The surface covered by this antibody Fv lies on the MSP domain of Scs2, the vesicle-associated membrane protein-associated protein of Saccharomyces cerevisiae. It consists mostly of loops, with a short stretch of strand, and mixes exposed hydrophobic side chains with basic and acidic ones.

Target sequence: AVEISPDVLVYKSPLTEQSTEYASISNNSDQTIAFKVKTTAPKFYCVRPNAAVVAPGETIQVQVIFLGLTEEPAADFKCRDKFLVITLPSPYDLNGKAVADVWSDLEAEFKQQAISKKIKVKYL

Starting Fv: VH: EVTLKESGPALVKPTQTLTLTCTFSGFGDSFNKMVAGWIRQPPGKALEWLANINFEDKKDYNPSLKNRLTISKDTSKNQVVLTMTNMDPVDTATYYCARLDKLGFAVWGQGTMVTVSS VL: DIQMTQSPSSLSASVGDRVTITCLASEDIDYRLAWYQQKPGKAPKLLIYAASYLKSGVPSRFSGSGSGTDYTLTISSLQPEDFATYYCQQGYSADETFGGGTKVEIK

The predicted pose of the binder on its target:
Amino acid sequence: AVEISPDVLVYKSPLTEQSTEYASISNNSDQTIAFKVKTTAPKFYCVRPNAAVVAPGETIQVQVIFLGLTEEPAADFKCRDKFLVITLPSPYDLNGKAVADVWSDLEAEFKQQAISKKIKVKYL
Amino acid sequence: EVTLKESGPALVKPTQTLTLTCTFSGFGDSFNKMVAGWIRQPPGKALEWLANINFEDKKDYNPSLKNRLTISKDTSKNQVVLTMTNMDPVDTATYYCARLDKLGFAVWGQGTMVTVSS
Amino acid sequence: DIQMTQSPSSLSASVGDRVTITCLASEDIDYRLAWYQQKPGKAPKLLIYAASYLKSGVPSRFSGSGSGTDYTLTISSLQPEDFATYYCQQGYSADETFGGGTKVEIK
């Protein structure tokens, strides 16, 4: 099976500085998968990689870089940002194309096998 | 001490291309990690957003002006550049650059007035 | 494209008055709304972010509220330095959309 972690990305003070947290995608299946990462706040995070393939038995780390704020937010600030990791089977050679270029084709063929996870964000 | 400053011509003739530069000072390495935007304000009128650029060169443009705008970033000079083609007297406005983050446009330049007339 | 309708376009008030300004979004913007104050000849100043949180240094007489499509800026007791134009701005979509502004004038 495909496993995606964590449930919550936690960014600690100072929130005025850039900081990185990690998501993990483990492909415990016997076929290559592709994934992409969507967010409700694309202007303010850098996700690396934001799409890739994961070979059978492999785990990939995804950097989720928070770009920082001009000031520390209020102590009771509720972050509403979310990330969605979506995986699809990717059994074909991409022939040098990016995952983004083939994503809709994979979706059309394999959407019933999609695995997705919502990841929440918390500021401490 | 962090500041933004707009520079460019004060007067432009109709049909000419406007080039504005925003220089970021006091940011050091942080400039490479910022989202910058351009906003304009015709005299006595409301603020109008024009464009944003992030540190990965992702660009967003006001859809009504998209065909006329180009935003770019020169990280070696800590500058963000806006180009607007085919200027018209209705484009007369104060042009601001600003830093955008999740809190909003929190840091603004002083603005530069651009008049478009023959 | 998200339209922001701000009302009133202007109002007259006296020092000490309670002032309420509203901003209506054409669709749910999930609290991604900021309020700015602008004085003549000056750049706008961010007052409130995420609908209800005060920017550092903003007096507590300013407050923001609302959800979904309807948002409100309140000044509980107007001071002489509060006579200015106020703008809302949605940050939900890739397009940053400002309201039309509300000019607050001395009565």

All structures and outcomes reported here are computed, and however plausible, they have not been confirmed by measurement. Binder residues are marked HC (heavy chain) or LC (light chain), and unmarked residues belong to the target. Numbering runs sequentially along each chain and follows no antibody scheme.

In the starting model, CDR-H3 lies across F44, L69 and T70 and reaches D81, while CDR-H2 meets C46, R48 and L67. The light chain pairs charges with K43, E71, R80 and D81 and sets two tyrosines against F77. Each variant is made from and compared with the working design, the best sequence up to that point.

Variant 1, HC F55->P in CDR-H2, scores slightly above the starting design. The phenylalanine touches both C46 and L67, whereas proline keeps only L67, and HC K58 newly meets P42. Proline restricts the backbone and may steady the loop enough to offset its smaller footprint. This becomes the working design.

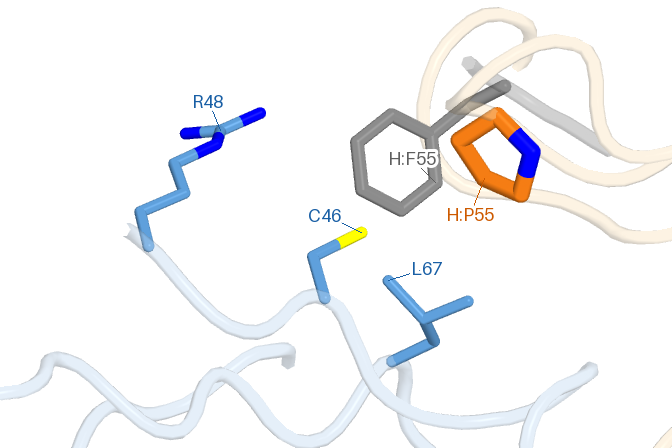
HC F55->P near C46, R48 and L67, with the old side chain in gray, the new one in orange and target residues in blue. Throughout, dashed lines are the polar contacts of just the one model drawn; the text goes by what most predictions agree on, which may be fewer bonds.

Variant 2 combines HC N32->D, HC L103->Q, LC Y31->H and LC A94->L, and comes out slightly ahead in the prediction. In CDR-H3, glutamine stays against L69 and adds a hydrogen bond to the E71 backbone, which a leucine side chain cannot make. In CDR-L3, leucine rests on K43 where alanine only grazes it. LC H31 preserves the contact with R80, and HC D32 has no lasting partner. The contributions cannot be separated, and all four replacements are carried forward.

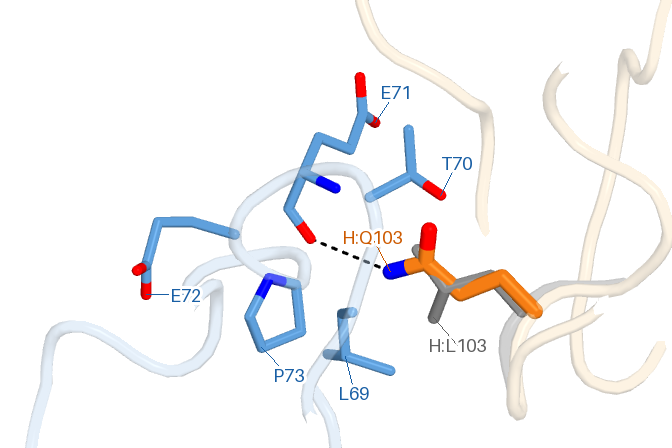
HC L103->Q beside the target loop from L69 to P73.

Variant 3, with HC P55->F, HC Q103->L, LC H31->Y and LC L94->A, is predicted to impair binding. It restores the starting sequence except for HC D32. Phenylalanine regains C46, but the hydrogen bond to the E71 backbone disappears, and K43 loses both its leucine neighbour and its bond to the LC G91 backbone. HC D32 alone thus seems insufficient to explain the earlier gains. The working design stands.

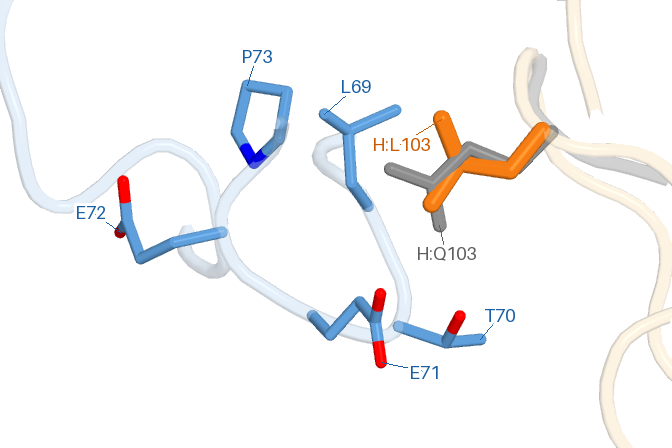
HC Q103->L with target residues L69, T70, E71, E72 and P73.

In variant 4, HC V35->F in CDR-H1 and HC R99->Q in CDR-H3 together score below the working design. The phenylalanine reaches K43 and F44, improving on valine's marginal contacts, and glutamine still touches T70. However, HC K33 leaves Q18, HC Q103 leaves L69 and HC K102 sits less closely against D81. The larger ring may displace its neighbours, or the arginine may matter in its own right. Neither replacement is kept.

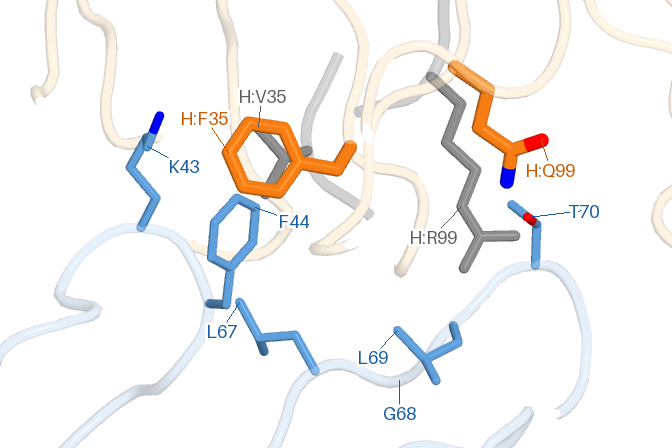
HC V35->F and HC R99->Q near K43, F44, L67 and T70.

The combination of HC K33->Q, HC L100->T and LC Y53->R in variant 5 is predicted to be severely damaging. Threonine in CDR-H3 scarcely reaches F44, which leucine covers. In CDR-L2, arginine forms a salt bridge with D76 and retains F77 but gives up A74, whose backbone also loses its bond to LC Y49. Glutamine in CDR-H1 adds a bond to the Q18 backbone. The new polar contacts apparently fail to repay the lost nonpolar fit, and the set is discarded.

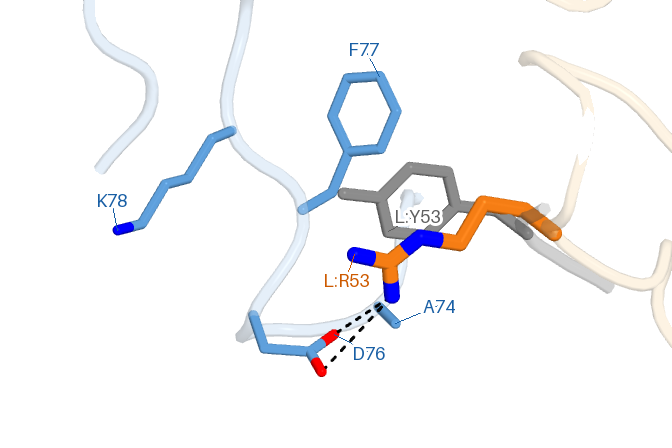
LC Y53->R among A74, D76, F77 and K78.

Variant 6 carries HC D29->K, HC K102->A and LC K55->R and is predicted to improve binding. Alanine in CDR-H3 keeps F44 but surrenders the lysine's contacts with F66 and Y123 and its salt bridge to D81. Arginine in CDR-L2 preserves the salt bridge to E71 and adds a hydrogen bond to T70, its branched head serving both partners. HC position 29 has no steady contact before or after. The loss at D81 may be affordable because LC R32 also pairs with it. All three enter the working design.

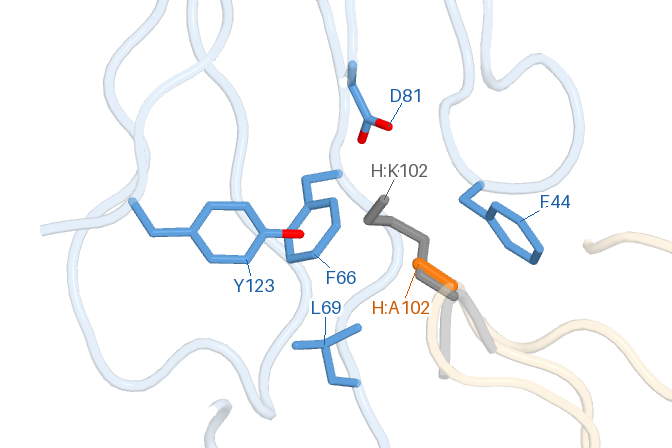
HC K102->A with F44, F66, L69, D81 and Y123.

With HC M34->I, HC Q103->R, LC R32->S and LC E96->W, variant 7 comes out behind in the prediction. HC R103 reaches L69, F77 and Y123, whereas the glutamine now only brushes the loop from L69 to P73. Serine in CDR-L1 abandons T40 and D81, and tryptophan in CDR-L3 trades the K43 salt bridge for contact with F44 while still touching K43. HC position 34 stays off the target. Removing two charge pairs may outweigh the added surface, and nothing is retained.

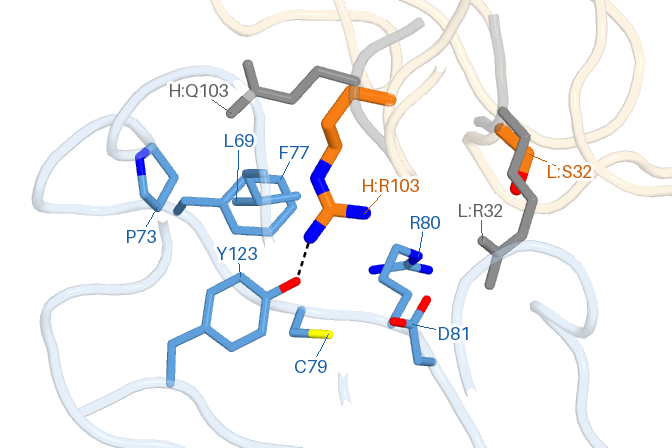
HC Q103->R and LC R32->S near L69, F77, R80, D81 and Y123.

Variant 8 pairs HC M34->I in CDR-H1 with LC D95->H in CDR-L3 and scores about level with the working design. Neither position engages the target steadily with either side chain, and small gains elsewhere, at T70 and the R80 backbone, make no evident difference. The isoleucine is therefore an unlikely cause of the decline in variant 7. The working design is unchanged.

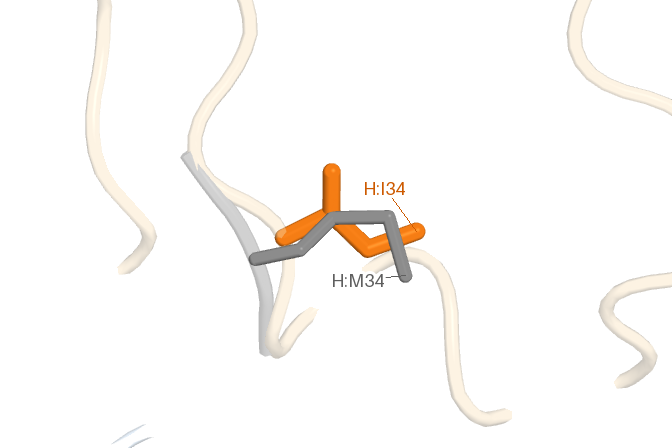
HC M34->I, with no target residue close enough to be drawn.

HC Q103->H, LC R32->N and LC R55->K make up variant 9, which scores slightly below the working design. Histidine lies against L69 and F77, but asparagine loses T40 and D81, and lysine keeps the E71 salt bridge without the hydrogen bond to T70. HC R99 also leaves T70. New contacts from HC K29 to T16 and L69 may soften these losses, but the variant is set aside.

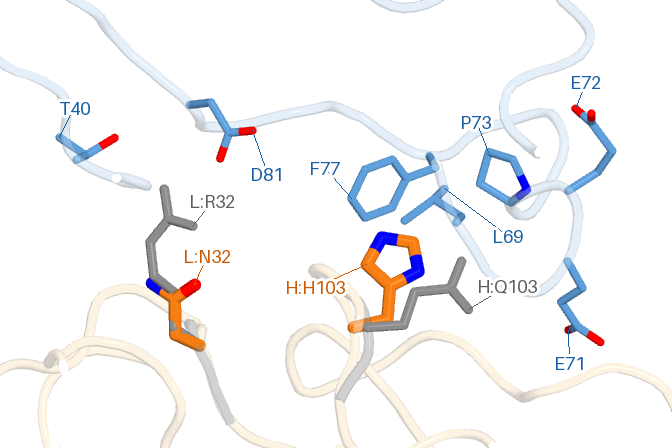
HC Q103->H and LC R32->N with T40, L69, E71, F77 and D81.

In variant 10, HC A102->K and LC R32->S are predicted to be tolerated, with no net gain. The lysine recovers F66 and the salt bridge to D81, while serine releases D81 and T40. In effect, the positive charge facing D81 passes from the light chain to the heavy chain, which may explain the even result. The exchange is not adopted.

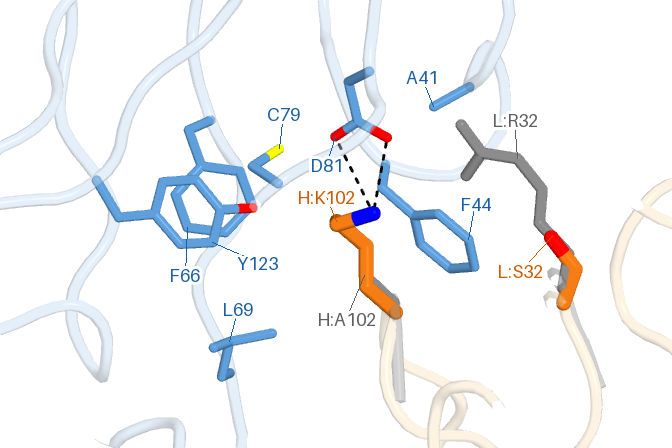
HC A102->K and LC R32->S around F44, F66, D81 and Y123.

Variant 11 joins HC A102->K to HC Q103->L and is predicted to be damaging. Lysine again reaches F66, D81 and Y123, and leucine settles on L69, but the hydrogen bonds from LC R55 to T70 and from LC G91 to K43 are lost. Comparison with variant 10 casts suspicion on the leucine, although placing both HC K102 and LC R32 at D81 could also carry a cost. The working design stays as it is.

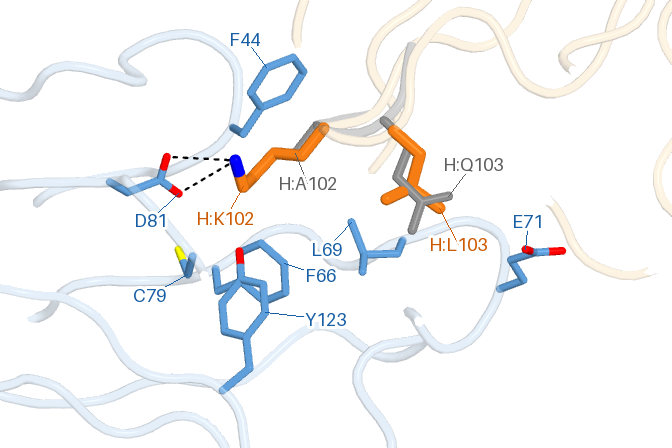
HC A102->K and HC Q103->L near F44, F66, L69, E71 and D81.

Variant 12, comprising HC K33->D, HC Q103->L, LC H31->Y and LC R32->S, falls behind in the prediction. Aspartate hydrogen-bonds to Q18 and leucine touches L69. Tyrosine remains against R80 but lacks the hydrogen bond that histidine makes there, serine loses T40 and D81, and LC R55 again releases T70. The thinner polar network is a plausible cause, and none of the four is kept.

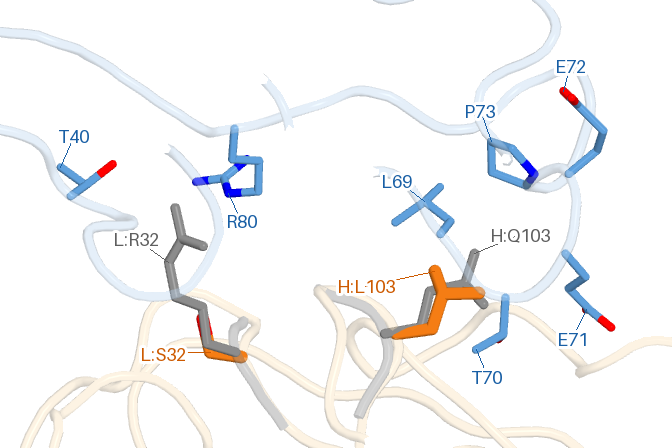
HC Q103->L and LC R32->S with T40, R80 and the loop from L69 to P73.

HC K33->N, HC L100->F and HC D101->Y place variant 13 far below the working design in the prediction. HC D101 in CDR-H3 hydrogen-bonds to both the backbone and the side chain of T70; tyrosine lies against L69 and T70 but makes neither bond. HC R99 and LC R55 also lose T70. Phenylalanine adds K43 to its contact with F44, and asparagine reaches Q18 and L67. Disruption around T70 is a likely explanation, though crowding by the new rings may contribute. The variant is dropped.

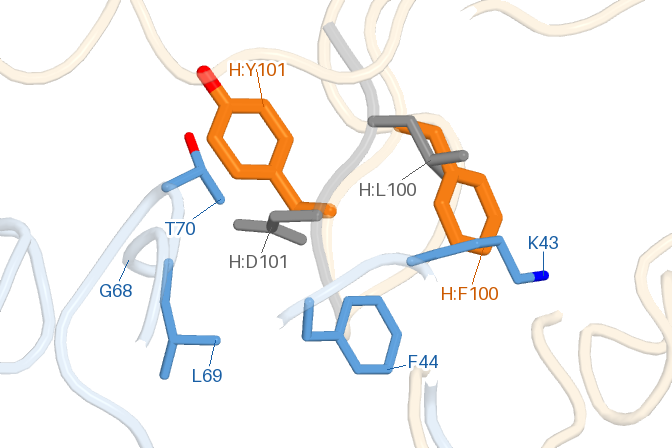
HC D101->Y and HC L100->F against K43, F44, G68, L69 and T70.

Variant 14 introduces HC N54->R and LC D95->H, a pair predicted to be advantageous. In CDR-H2, asparagine has no steady partner, whereas the longer arginine lies against K43. Both are positive, so any benefit presumably comes from shape rather than charge. HC P55 takes over C46 from HC E56, and LC R32 and LC Y53 gain bonds to the backbones of R80 and K78, respectively. The histidine remains off the target, as in the neutral variant 8, which hints at the arginine without isolating it. Both are carried forward.

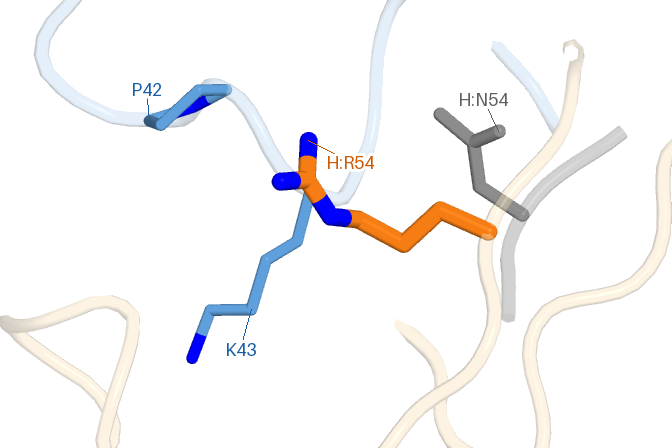
HC N54->R beside P42 and K43.

Variant 15, with HC K29->E, LC R32->S and LC H95->E, comes out about even with the working design. Neither glutamate has a lasting contact, and the residues they replace have little or none. Serine removes the bonds to T40 and the R80 backbone and the salt bridge to D81, this time without a lysine at HC position 102 to compensate. The contacts do not explain the lack of a penalty, and LC R32 may contribute less than it appears to. The working design is retained.

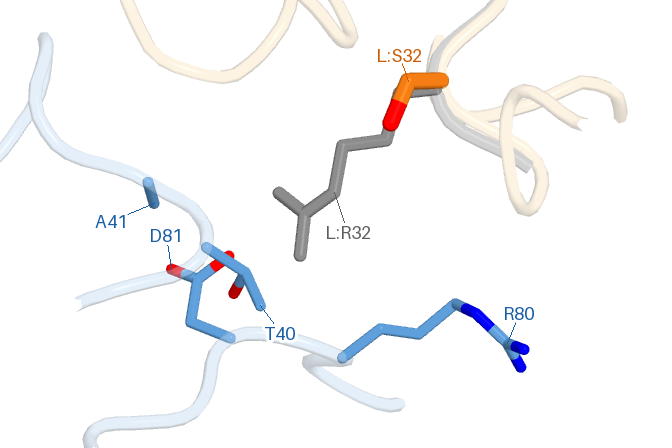
LC R32->S near T40, A41, R80 and D81.

The single replacement LC D30->W in CDR-L1, variant 16, is predicted to be tolerated without benefit. Aspartate forms a salt bridge with R80, which tryptophan merely skims, and LC H31 and LC R32 lose their hydrogen bonds to that residue. Either R80 contributes little, or gains elsewhere, including a salt bridge from HC K29 to E17, compensate. The aspartate stays.

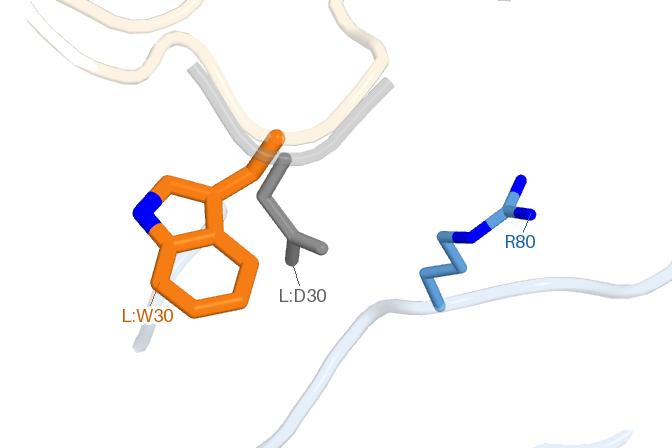
LC D30->W next to R80.

Variant 17, HC K33->D in CDR-H1, scores about the same as the working design. Lysine touches Q18 but sits near the like charge of R48; aspartate removes that repulsion and adds a hydrogen bond to Q18. LC L94 meanwhile loses P42. The seemingly better chemistry brings no predicted gain, suggesting that charge matters little here, and the lysine is kept.

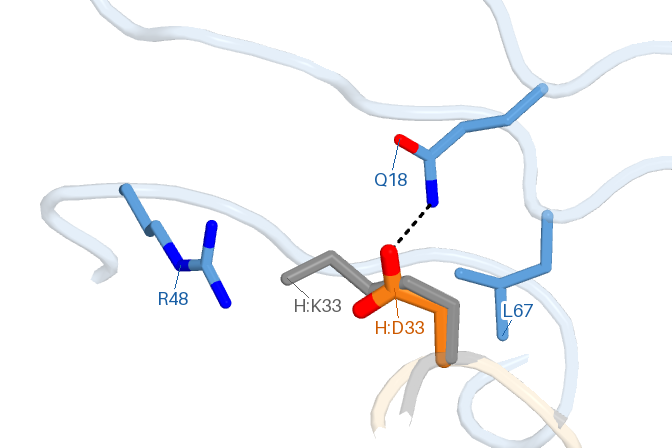
HC K33->D with Q18, R48 and L67.

In variant 18, HC K33->F and HC A102->K leave predicted binding essentially unchanged. Phenylalanine extends beyond Q18 to C46, R48, I65 and L67, and lysine regains F66, Y123 and the D81 salt bridge. The light chain, however, loses contacts with T40, P42 and F77, so the gains of one chain may be offset in the other. Neither replacement is adopted.

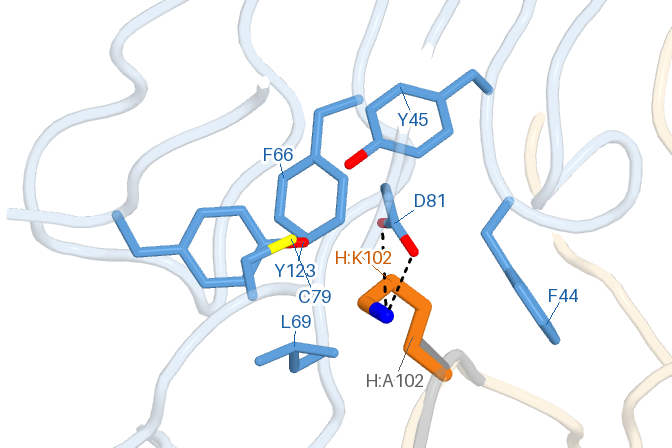
HC A102->K among F44, F66, L69, D81 and Y123.

The best design overall is variant 14, which scores far above the starting Fv and has a confidently modelled interface. It carries HC D29->K, HC N32->D, HC N54->R, HC F55->P, HC K102->A and HC L103->Q, together with LC Y31->H, LC K55->R, LC A94->L and LC D95->H.

Final Fv: VH: EVTLKESGPALVKPTQTLTLTCTFSGFGKSFDKMVAGWIRQPPGKALEWLANIRPEDKKDYNPSLKNRLTISKDTSKNQVVLTMTNMDPVDTATYYCARLDAQGFAVWGQGTMVTVSS VL: DIQMTQSPSSLSASVGDRVTITCLASEDIDHRLAWYQQKPGKAPKLLIYAASYLRSGVPSRFSGSGSGTDYTLTISSLQPEDFATYYCQQGYSLHETFGGGTKVEIK

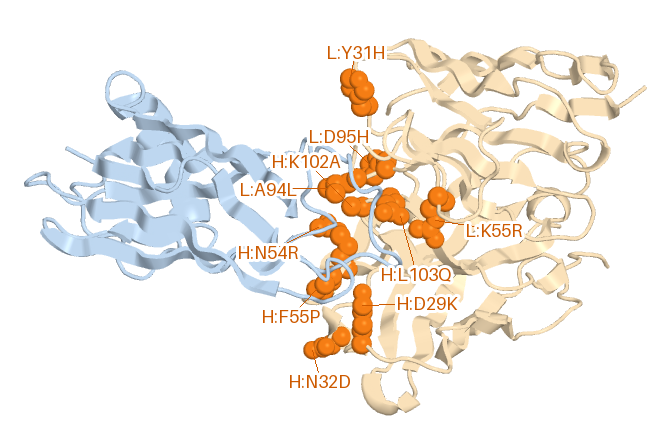
The final complex, with the target in pale blue, the binder in pale orange and side chains that differ from the start as orange spheres.

The predictions favor a binder that combines aliphatic cover for F44 with hydrogen bonds to the loop around T70, although most positions are judged only from grouped replacements. The core appears to be HC L100 on F44, the carboxylate of HC D101 on T70, and LC R55 spanning T70 and E71, with LC Y49 and LC Y53 supplying rings for F77 and bonds to the nearby backbone. Glutamine is preferred at HC position 103, since every variant that replaces it falls behind, and alanine suffices at HC position 102. Around K43, the favored arrangement is the negative charge of LC E96 with LC L94 and HC R54 alongside. Proline at HC position 55 offers a slight advantage over phenylalanine near L67.

HC position 33 and LC positions 30, 32 and 95 accept quite different side chains, and the salt bridges to R80 and D81 appear dispensable. What the predictions most disfavor are combinations that alter HC L100 while removing either HC D101 or LC Y53. They also give little reason to add bulk merely to touch more of the target, especially where doing so loosens the hold on T70.